Substitutions in a minibinder for a cold shock protein

The target was a CspA-family cold shock protein from Actinomycetota: MPSGRVKWFSLEKGFGFISNDEGEDVYLAAAALPEGVATVKPGTKLEFSIADGRRGPQALSVSIVEAPPTMSTGSRGKNDDLAAMIEDTIKILDRYSNSLRSGRATSADAERLAKVLRGIASQVDGN

The starting binder had 65 residues: SLREIVERRFEAGGSGSFSEFERVVREEMGPLSDEELRELRRIYDEIFDAMAEYYEGYDEEEENQ

The predicted pose of the binder on its target:
């Protein structure tokens, strides 16, 4: 099973990249993340399948194998991470609200927002 | 420059959130004016949107030989 670590990921933009030890960086769409997972932090270890696209490899069927080390020791890090997620989600909400007002909101937009909100709710509810 | 800092961050890796790019710039340049923050946002959006267009737009059309 191919594996790699998150190089960077933007919740607001809905994509990122995975560093692959043996090949090119792998494109990671937010839609490929596991159920209940809205975003991943840099350094998170993932296992995934690779689709061989014309633009390079793209991750499919993503699972989180190993959380980054900072998650286990610093409550400061958790608050900063949650705040960043909230800031990005506010931007997503704002754009969706504008789309509703203009009559351009799609069901795909709604599904993505719902996935993001569920992921944040899970993190807020976590111990 | 703001653009150089942003581009280095993309190449080095790390959080892709705008607030993290903002934090990194403040570490290198000190406090940012409102104008500098707007410029940073513009650069961040420009780079990310270009990448999204590349992967989404070209994937739909397969680059058209």
């Amino acid at each position: 099973m191919p594996s790699g670590r998150v190089k960077w990921f933007s919740l607001e933009k809905g994509f990122g990249f995975i560093s692959n030890d043996e090949g090119e960086d792998v494109y990671l769409a937010a839609a490929a993340l596991p159920e209940g997972v809205a975003t991943v932090k840099p350094g998170t270890k993932l296992e995934f399948s690779i689709a061989d696209g014309r633009r390079g490899p793209q991750a499919l069927s993503v699972s989180i194998v190993e959380a980054p080390p900072t998650m286990s020791t610093g409550s400061r890090g958790k608050n900063d991470d949650l705040a960043a997620m909230i800031e990005d989600t506010i931007k997503i909400l704002d754009r969706y609200s504008n789309s509703l007002r203009s009559g351009r909101a799609t069901s795909a937009d709604a599904e993505r927002l719902a996935k993001v909100l569920r992921g944040i709710a899970s993190q807020v509810d976590g111990n | 420059s703001l653009r150089e800092i942003v581009e280095r961050r993309f190449e080095a890796g790390g959080s892709g959130s705008f607030s993290e790019f903002e934090r990194v710039v403040r570490e290198e340049m000190g406090p940012l004016s409102d104008e500098e923050l707007r410029e940073l946002r513009r650069i961040y959006d420009e780079i990310f949107d270009a990448m999204a267009e590349y992967y989404e737009g070209y994937d739909e059309e397969e680059e058209n030989q």

Let's begin with the site. The target's strands offered an aromatic surface of W8, F15, F17 and Y27, bordered by the charged loop residues E12, K13 and R55. The binder laid its third helix across this surface, while its first helix and the following loop met K7 to F9, and its second helix reached E87 on a target helix. All structures and binding effects here were computed, not measured.

Design 1. M51V/Y58D/D59W was predicted to leave binding about where it started. In the binder's third helix, M51 had rested on target W8 and F15, whereas valine met F15 and F17, perhaps an even trade. Positions 58 and 59, in the binder's tail, at most grazed target R55. The starting sequence stayed.

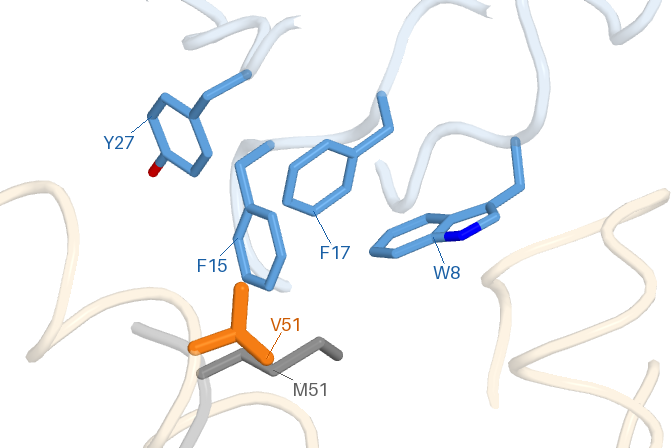
M51V is shown near target W8, F15, F17 and Y27, with the old side chain gray, the new one orange and target residues blue. Throughout, dashed lines are the polar contacts of just the one model drawn; some don't hold up in repeat predictions, and the text doesn't count them.

Design 2. F10L/G16R/Y44N was predicted to diminish binding and was dropped. Binder F10 had leaned on target W8, the loop residue G16 had formed a backbone hydrogen bond with target F9, and Y44 in the third helix had engaged target S10 and K13. The new complex could not be modelled reliably, so the cause was unclear.

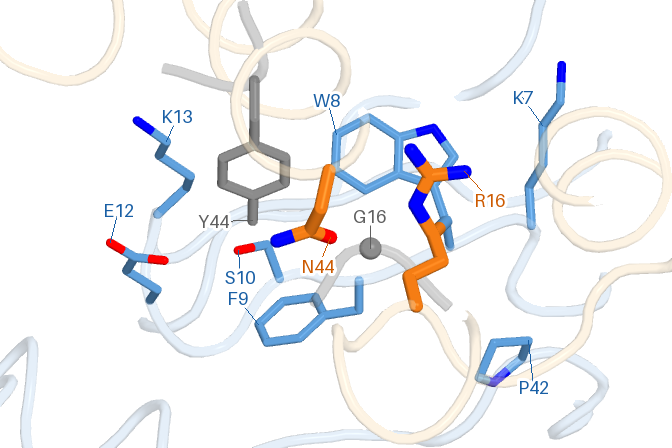
G16R and Y44N are shown with target K7 to S10, E12, K13 and P42.

Design 3. F10L alone was predicted to boost binding, giving a new best design so far. Leucine in the first helix lay against target W8 just as phenylalanine had, so the contacts did not explain the gain. The result did suggest that the previous loss involved G16R, Y44N or both.

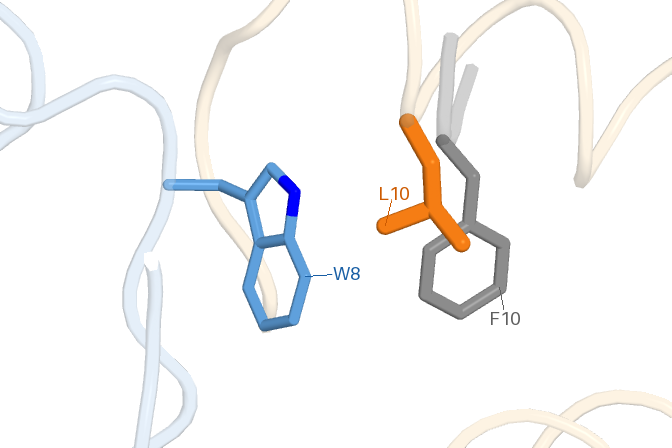
F10L is shown beside target W8.

Design 4. With S19Y/E27R in the second helix came a predicted boost, and both were kept. Serine had hydrogen-bonded to target E87; tyrosine stretched over D80, A83, A84 and E87 and hydrogen-bonded to D80. Binder G16 lost its backbone bond to target F9. Because position 27 made no lasting contact, wider coverage of the target helix was the likelier cause, though it was not isolated.

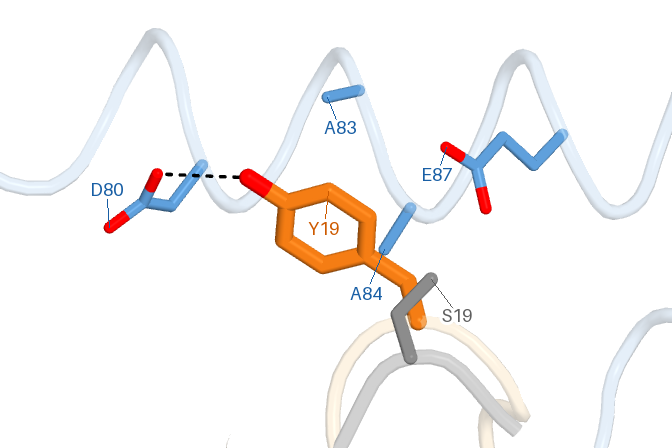
S19Y is shown with target D80, A83, A84 and E87.

Design 5. L10A/Y19I/R41K/Y55S was predicted to diminish binding sharply and was discarded. No dependable placement emerged. The replaced side chains, spread over all three helices, had engaged target W8, the D80 to E87 stretch, E12, and F17 and Y27, respectively. Alanine and serine plausibly left aromatic surface uncovered, but no single substitution could be blamed.

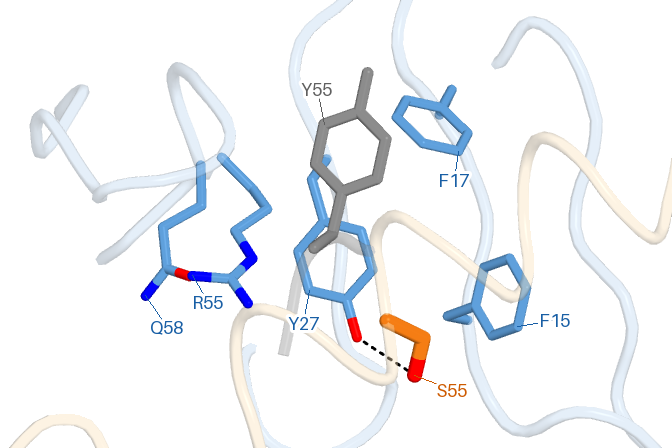
Y55S is shown with target F15, F17, Y27, R55 and Q58.

Design 6. Y19L made little difference to predicted binding, so tyrosine stayed. Leucine still lay against target A84 and E87 but gave up D80 and A83. This suggested that nonpolar bulk could suffice here without the tyrosine's hydrogen bond.

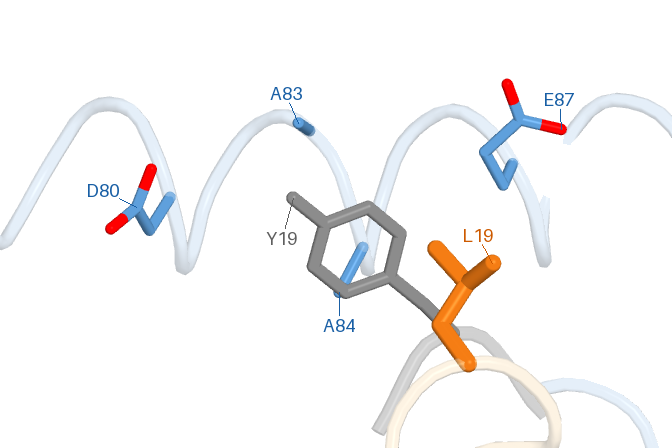
Y19L is shown with target D80, A83, A84 and E87.

Design 7. For I43V, in the third helix, predicted binding held level. Neither side chain touched the target consistently, which may be why losing one carbon mattered little. Binder Y58 settled against target R55, but the best design so far stood.

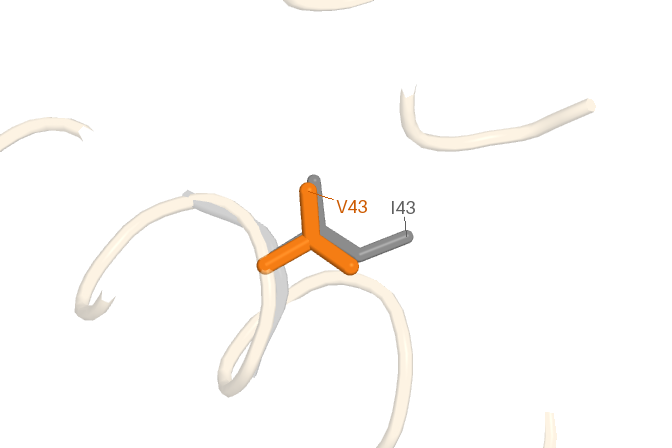
I43V is shown, with no target residue near enough to draw.

Design 8. Y58M, in the tail, was predicted to leave binding essentially unchanged and was not adopted. Methionine nestled against target R55, which tyrosine had only brushed, yet the closer contact brought no evident benefit.

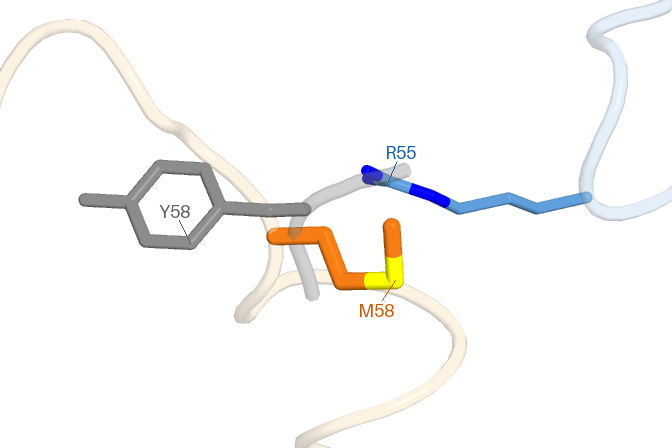
Y58M is shown beside target R55.

Design 9. Y58D was predicted to be neutral too, and tyrosine remained. Aspartate might have paired with the positive target R55, but it only skimmed it. With aromatic, nonpolar and acidic residues faring alike, position 58 seemed to contribute little.

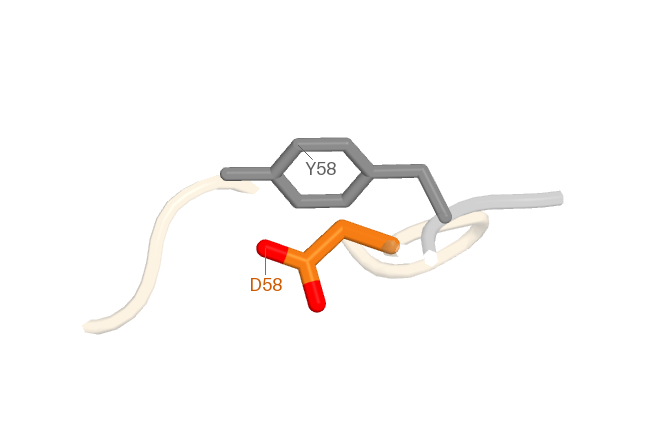
Y58D is shown with the old binder overlaid on the new pose and no target residue in drawing range.

Design 10. G16V/E56G left predicted binding much the same and was set aside. In the binder's loop, valine rested on target W8 and S10, which glycine had hardly reached. At the end of the third helix, removing E56 cost a hydrogen bond and packing with target Y27. Binder Y44 and Y55 also lost hydrogen bonds to target S10 and Q58. Gains and losses may have cancelled.

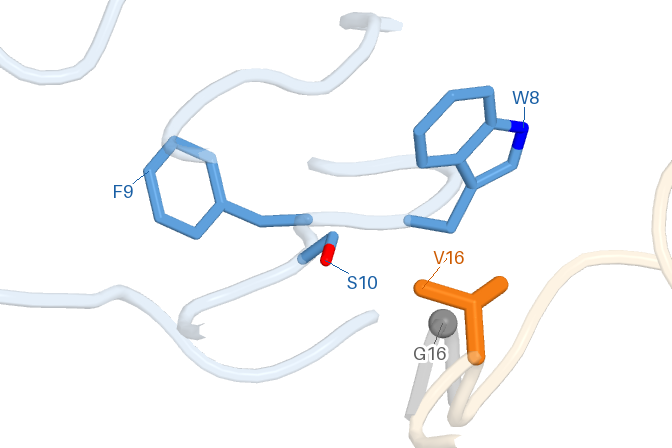
G16V is shown with target W8, F9 and S10.

Design 11. G16V/F21I was predicted to boost binding and became the best design so far. Valine again covered target W8 and S10. Binder L10 gained a backbone hydrogen bond to W8, while Y44 lost its bond to S10. Position 21, in the second helix, had no regular target partner, so any effect there was probably indirect. Neither substitution could take sole credit.

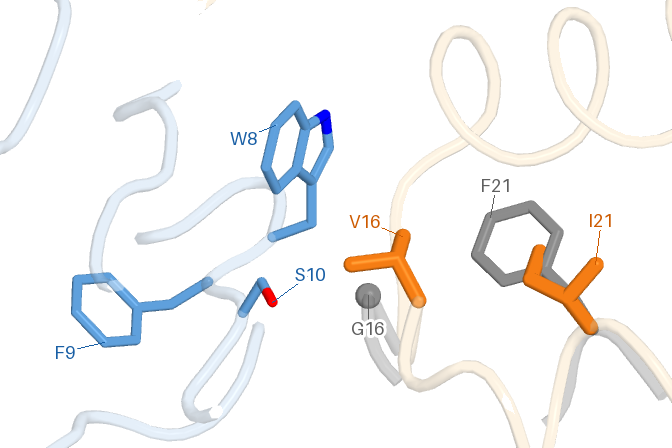
G16V and F21I are shown with target W8, F9 and S10.

Design 12. R41Y/E63T was predicted to diminish binding greatly, and neither was retained. In the third helix, R41 had formed a salt bridge with target E12, despite the nearby positive K13 and K91. Tyrosine hydrogen-bonded to target E12 and R95 but carried no charge. The tail substitution lost only a glancing contact with target R54, so the missing E12 salt bridge was the stronger suspect, even though binder D45 gained one with R95.

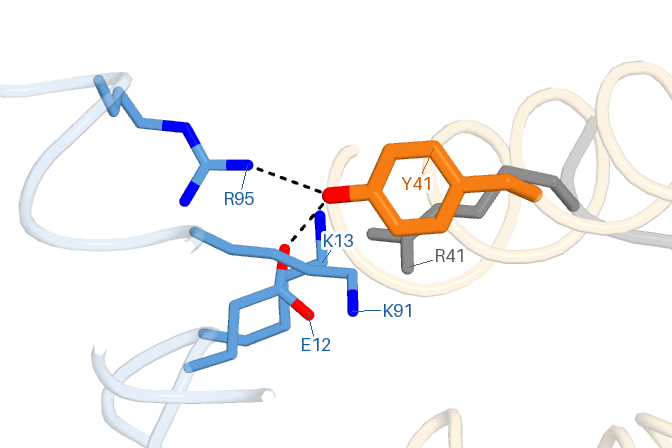
R41Y is shown with target E12, K13, K91 and R95.

Design 13. L2F/E11R/E56G/E63L brought a predicted boost, and all four were carried forward. In the first helix, R11 kept a backbone hydrogen bond to target K7 but lost glutamate's salt bridge. G56 surrendered most contact with target Y27, and binder F2 and L63 made no persistent contacts. These changes did not explain the improvement.

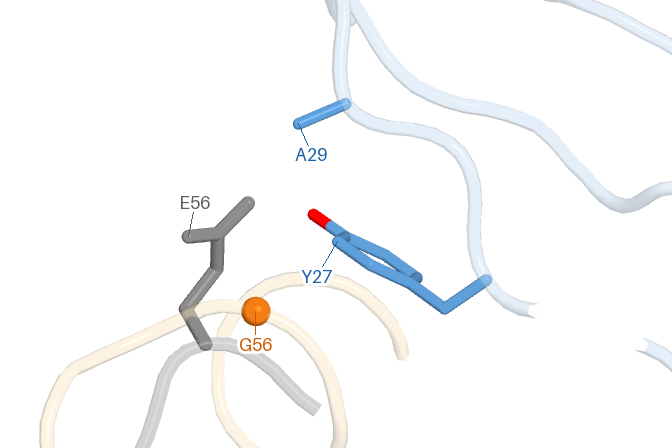
E56G is shown with target Y27 and A29.

Design 14. S15D/E53R/E62Q was predicted to boost binding further and took over as the best design so far. Serine in the binder's loop had only grazed target P42, whereas aspartate formed a salt bridge with R76. Binder R23 also came to rest on R76, losing its salt bridge with target D80. Positions 53, in the third helix, and 62, in the tail, lacked stable contacts, making the new charge pair a plausible but unproven cause.

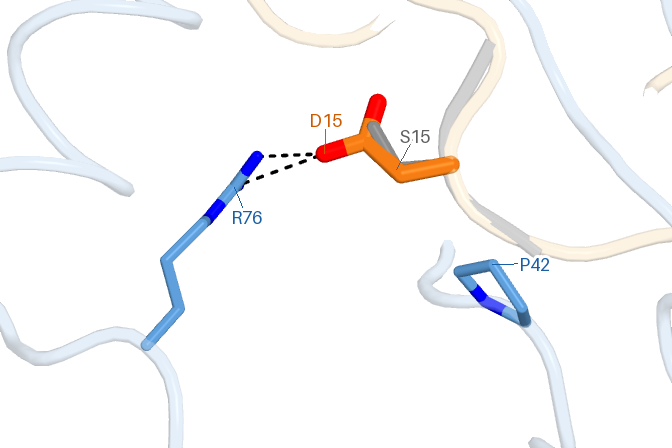
S15D is shown with target P42 and R76.

Design 15. Y19E/G56E was rejected, as it was predicted to diminish binding markedly. Binder E19 formed a salt bridge with target K91, but sat near the negative D88 and lost tyrosine's packing along the helix. Binder E20 and R23 let go of target R76, and V16 of S10. E56 regained its hydrogen bond to target Y27, so the charge at 19 looked more suspect, although the two were not separated.

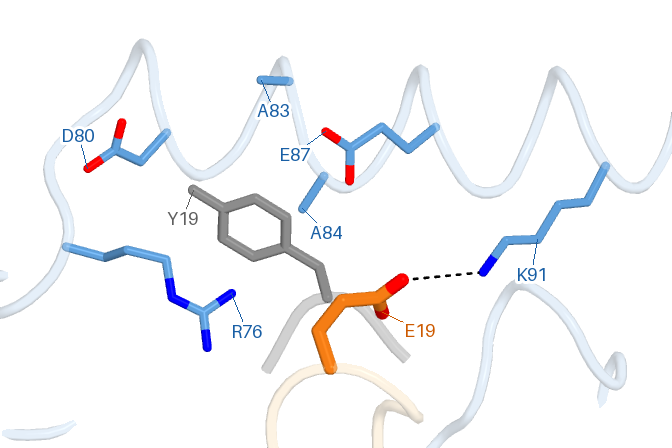
Y19E is shown with target R76, D80, A83, A84, E87 and K91.

Design 16. D45Y/G57E/Q62W steeply diminished predicted binding and was not kept. In the third helix, tyrosine lay against target E12 and K13 and hydrogen-bonded to E12, but aspartate's salt bridge to K13 disappeared, as did that from binder R41 to E12. In the tail, E57 gained salt bridges with target R54 and R55, while W62 found no firm partner. Disrupted charge pairing at E12 and K13 may have outweighed the gains.

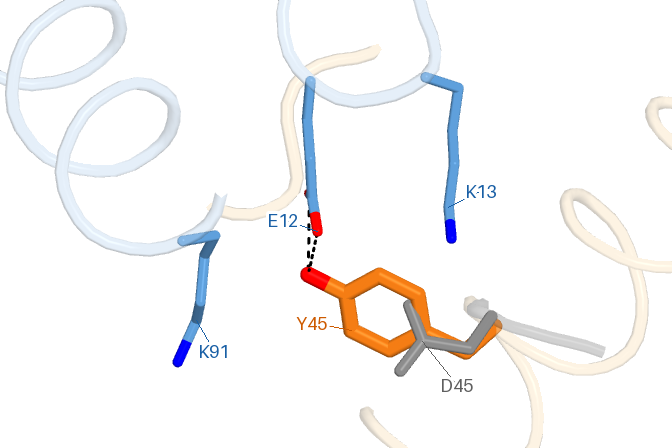
D45Y is shown with target E12, K13 and K91.

Design 17. Q62W by itself was predicted to have little effect, so glutamine stayed. Tryptophan reached from the tail to target L60, and binder R23 recovered its salt bridge with target D80. The previous loss therefore probably involved D45Y, G57E or both.

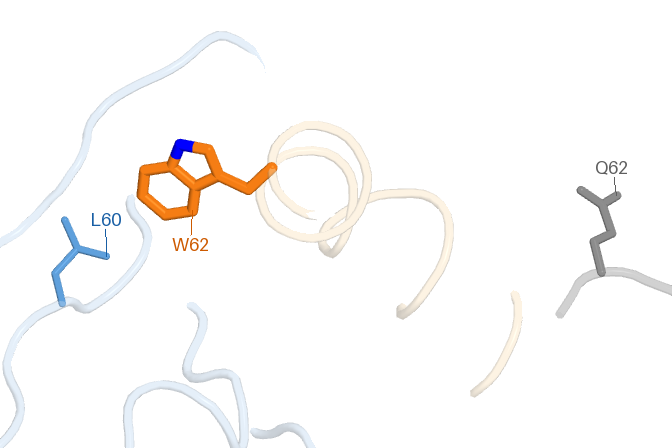
Q62W is shown with target L60, the old binder overlaid on the new pose.

The best overall was design 14, predicted to bind far better than the start. It carried L2F/F10L/E11R/S15D/G16V/S19Y/F21I/E27R/E53R/E56G/E62Q/E63L.

Its sequence was: SFREIVERRLRAGGDVSFYEIERVVRREMGPLSDEELRELRRIYDEIFDAMARYYGGYDEEQLNQ

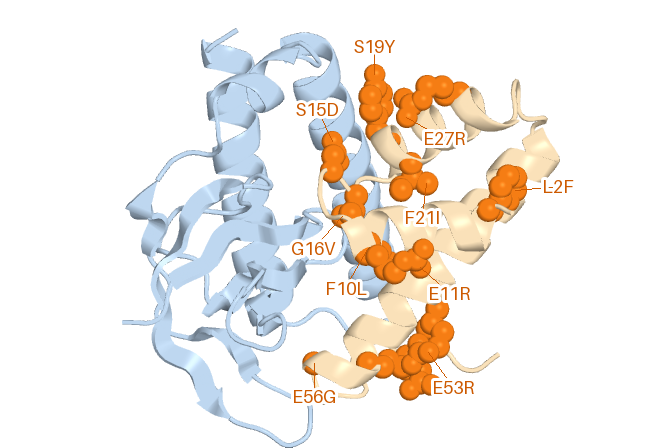
The final complex is shown with the target pale blue, the binder pale orange and side chains that differ from the start as orange spheres.

So what did this target want? The predictions favored nonpolar cover for its aromatic surface. Against target W8, leucine outdid phenylalanine at binder position 10, the only gain traced to a single substitution, and V16 joined it there. Binder F48, M51, A52 and Y55 covered W8, F15, F17 and Y27, while Y54 held target R55, although none was tested alone.

Around that surface, the predictions favored a bulky, uncharged tyrosine or leucine at 19 against the target helix, along with complementary charges: binder R41 for target E12, D45 and D49 for K13, and D15 and E20 for R76. Judging from combined substitutions, they disfavored glutamate at 19, tyrosine in place of the charges at 41 or 45, very small residues at 10 and 55, and G16R together with Y44N. Extra packing from tail positions 58 and 62 offered little predicted benefit.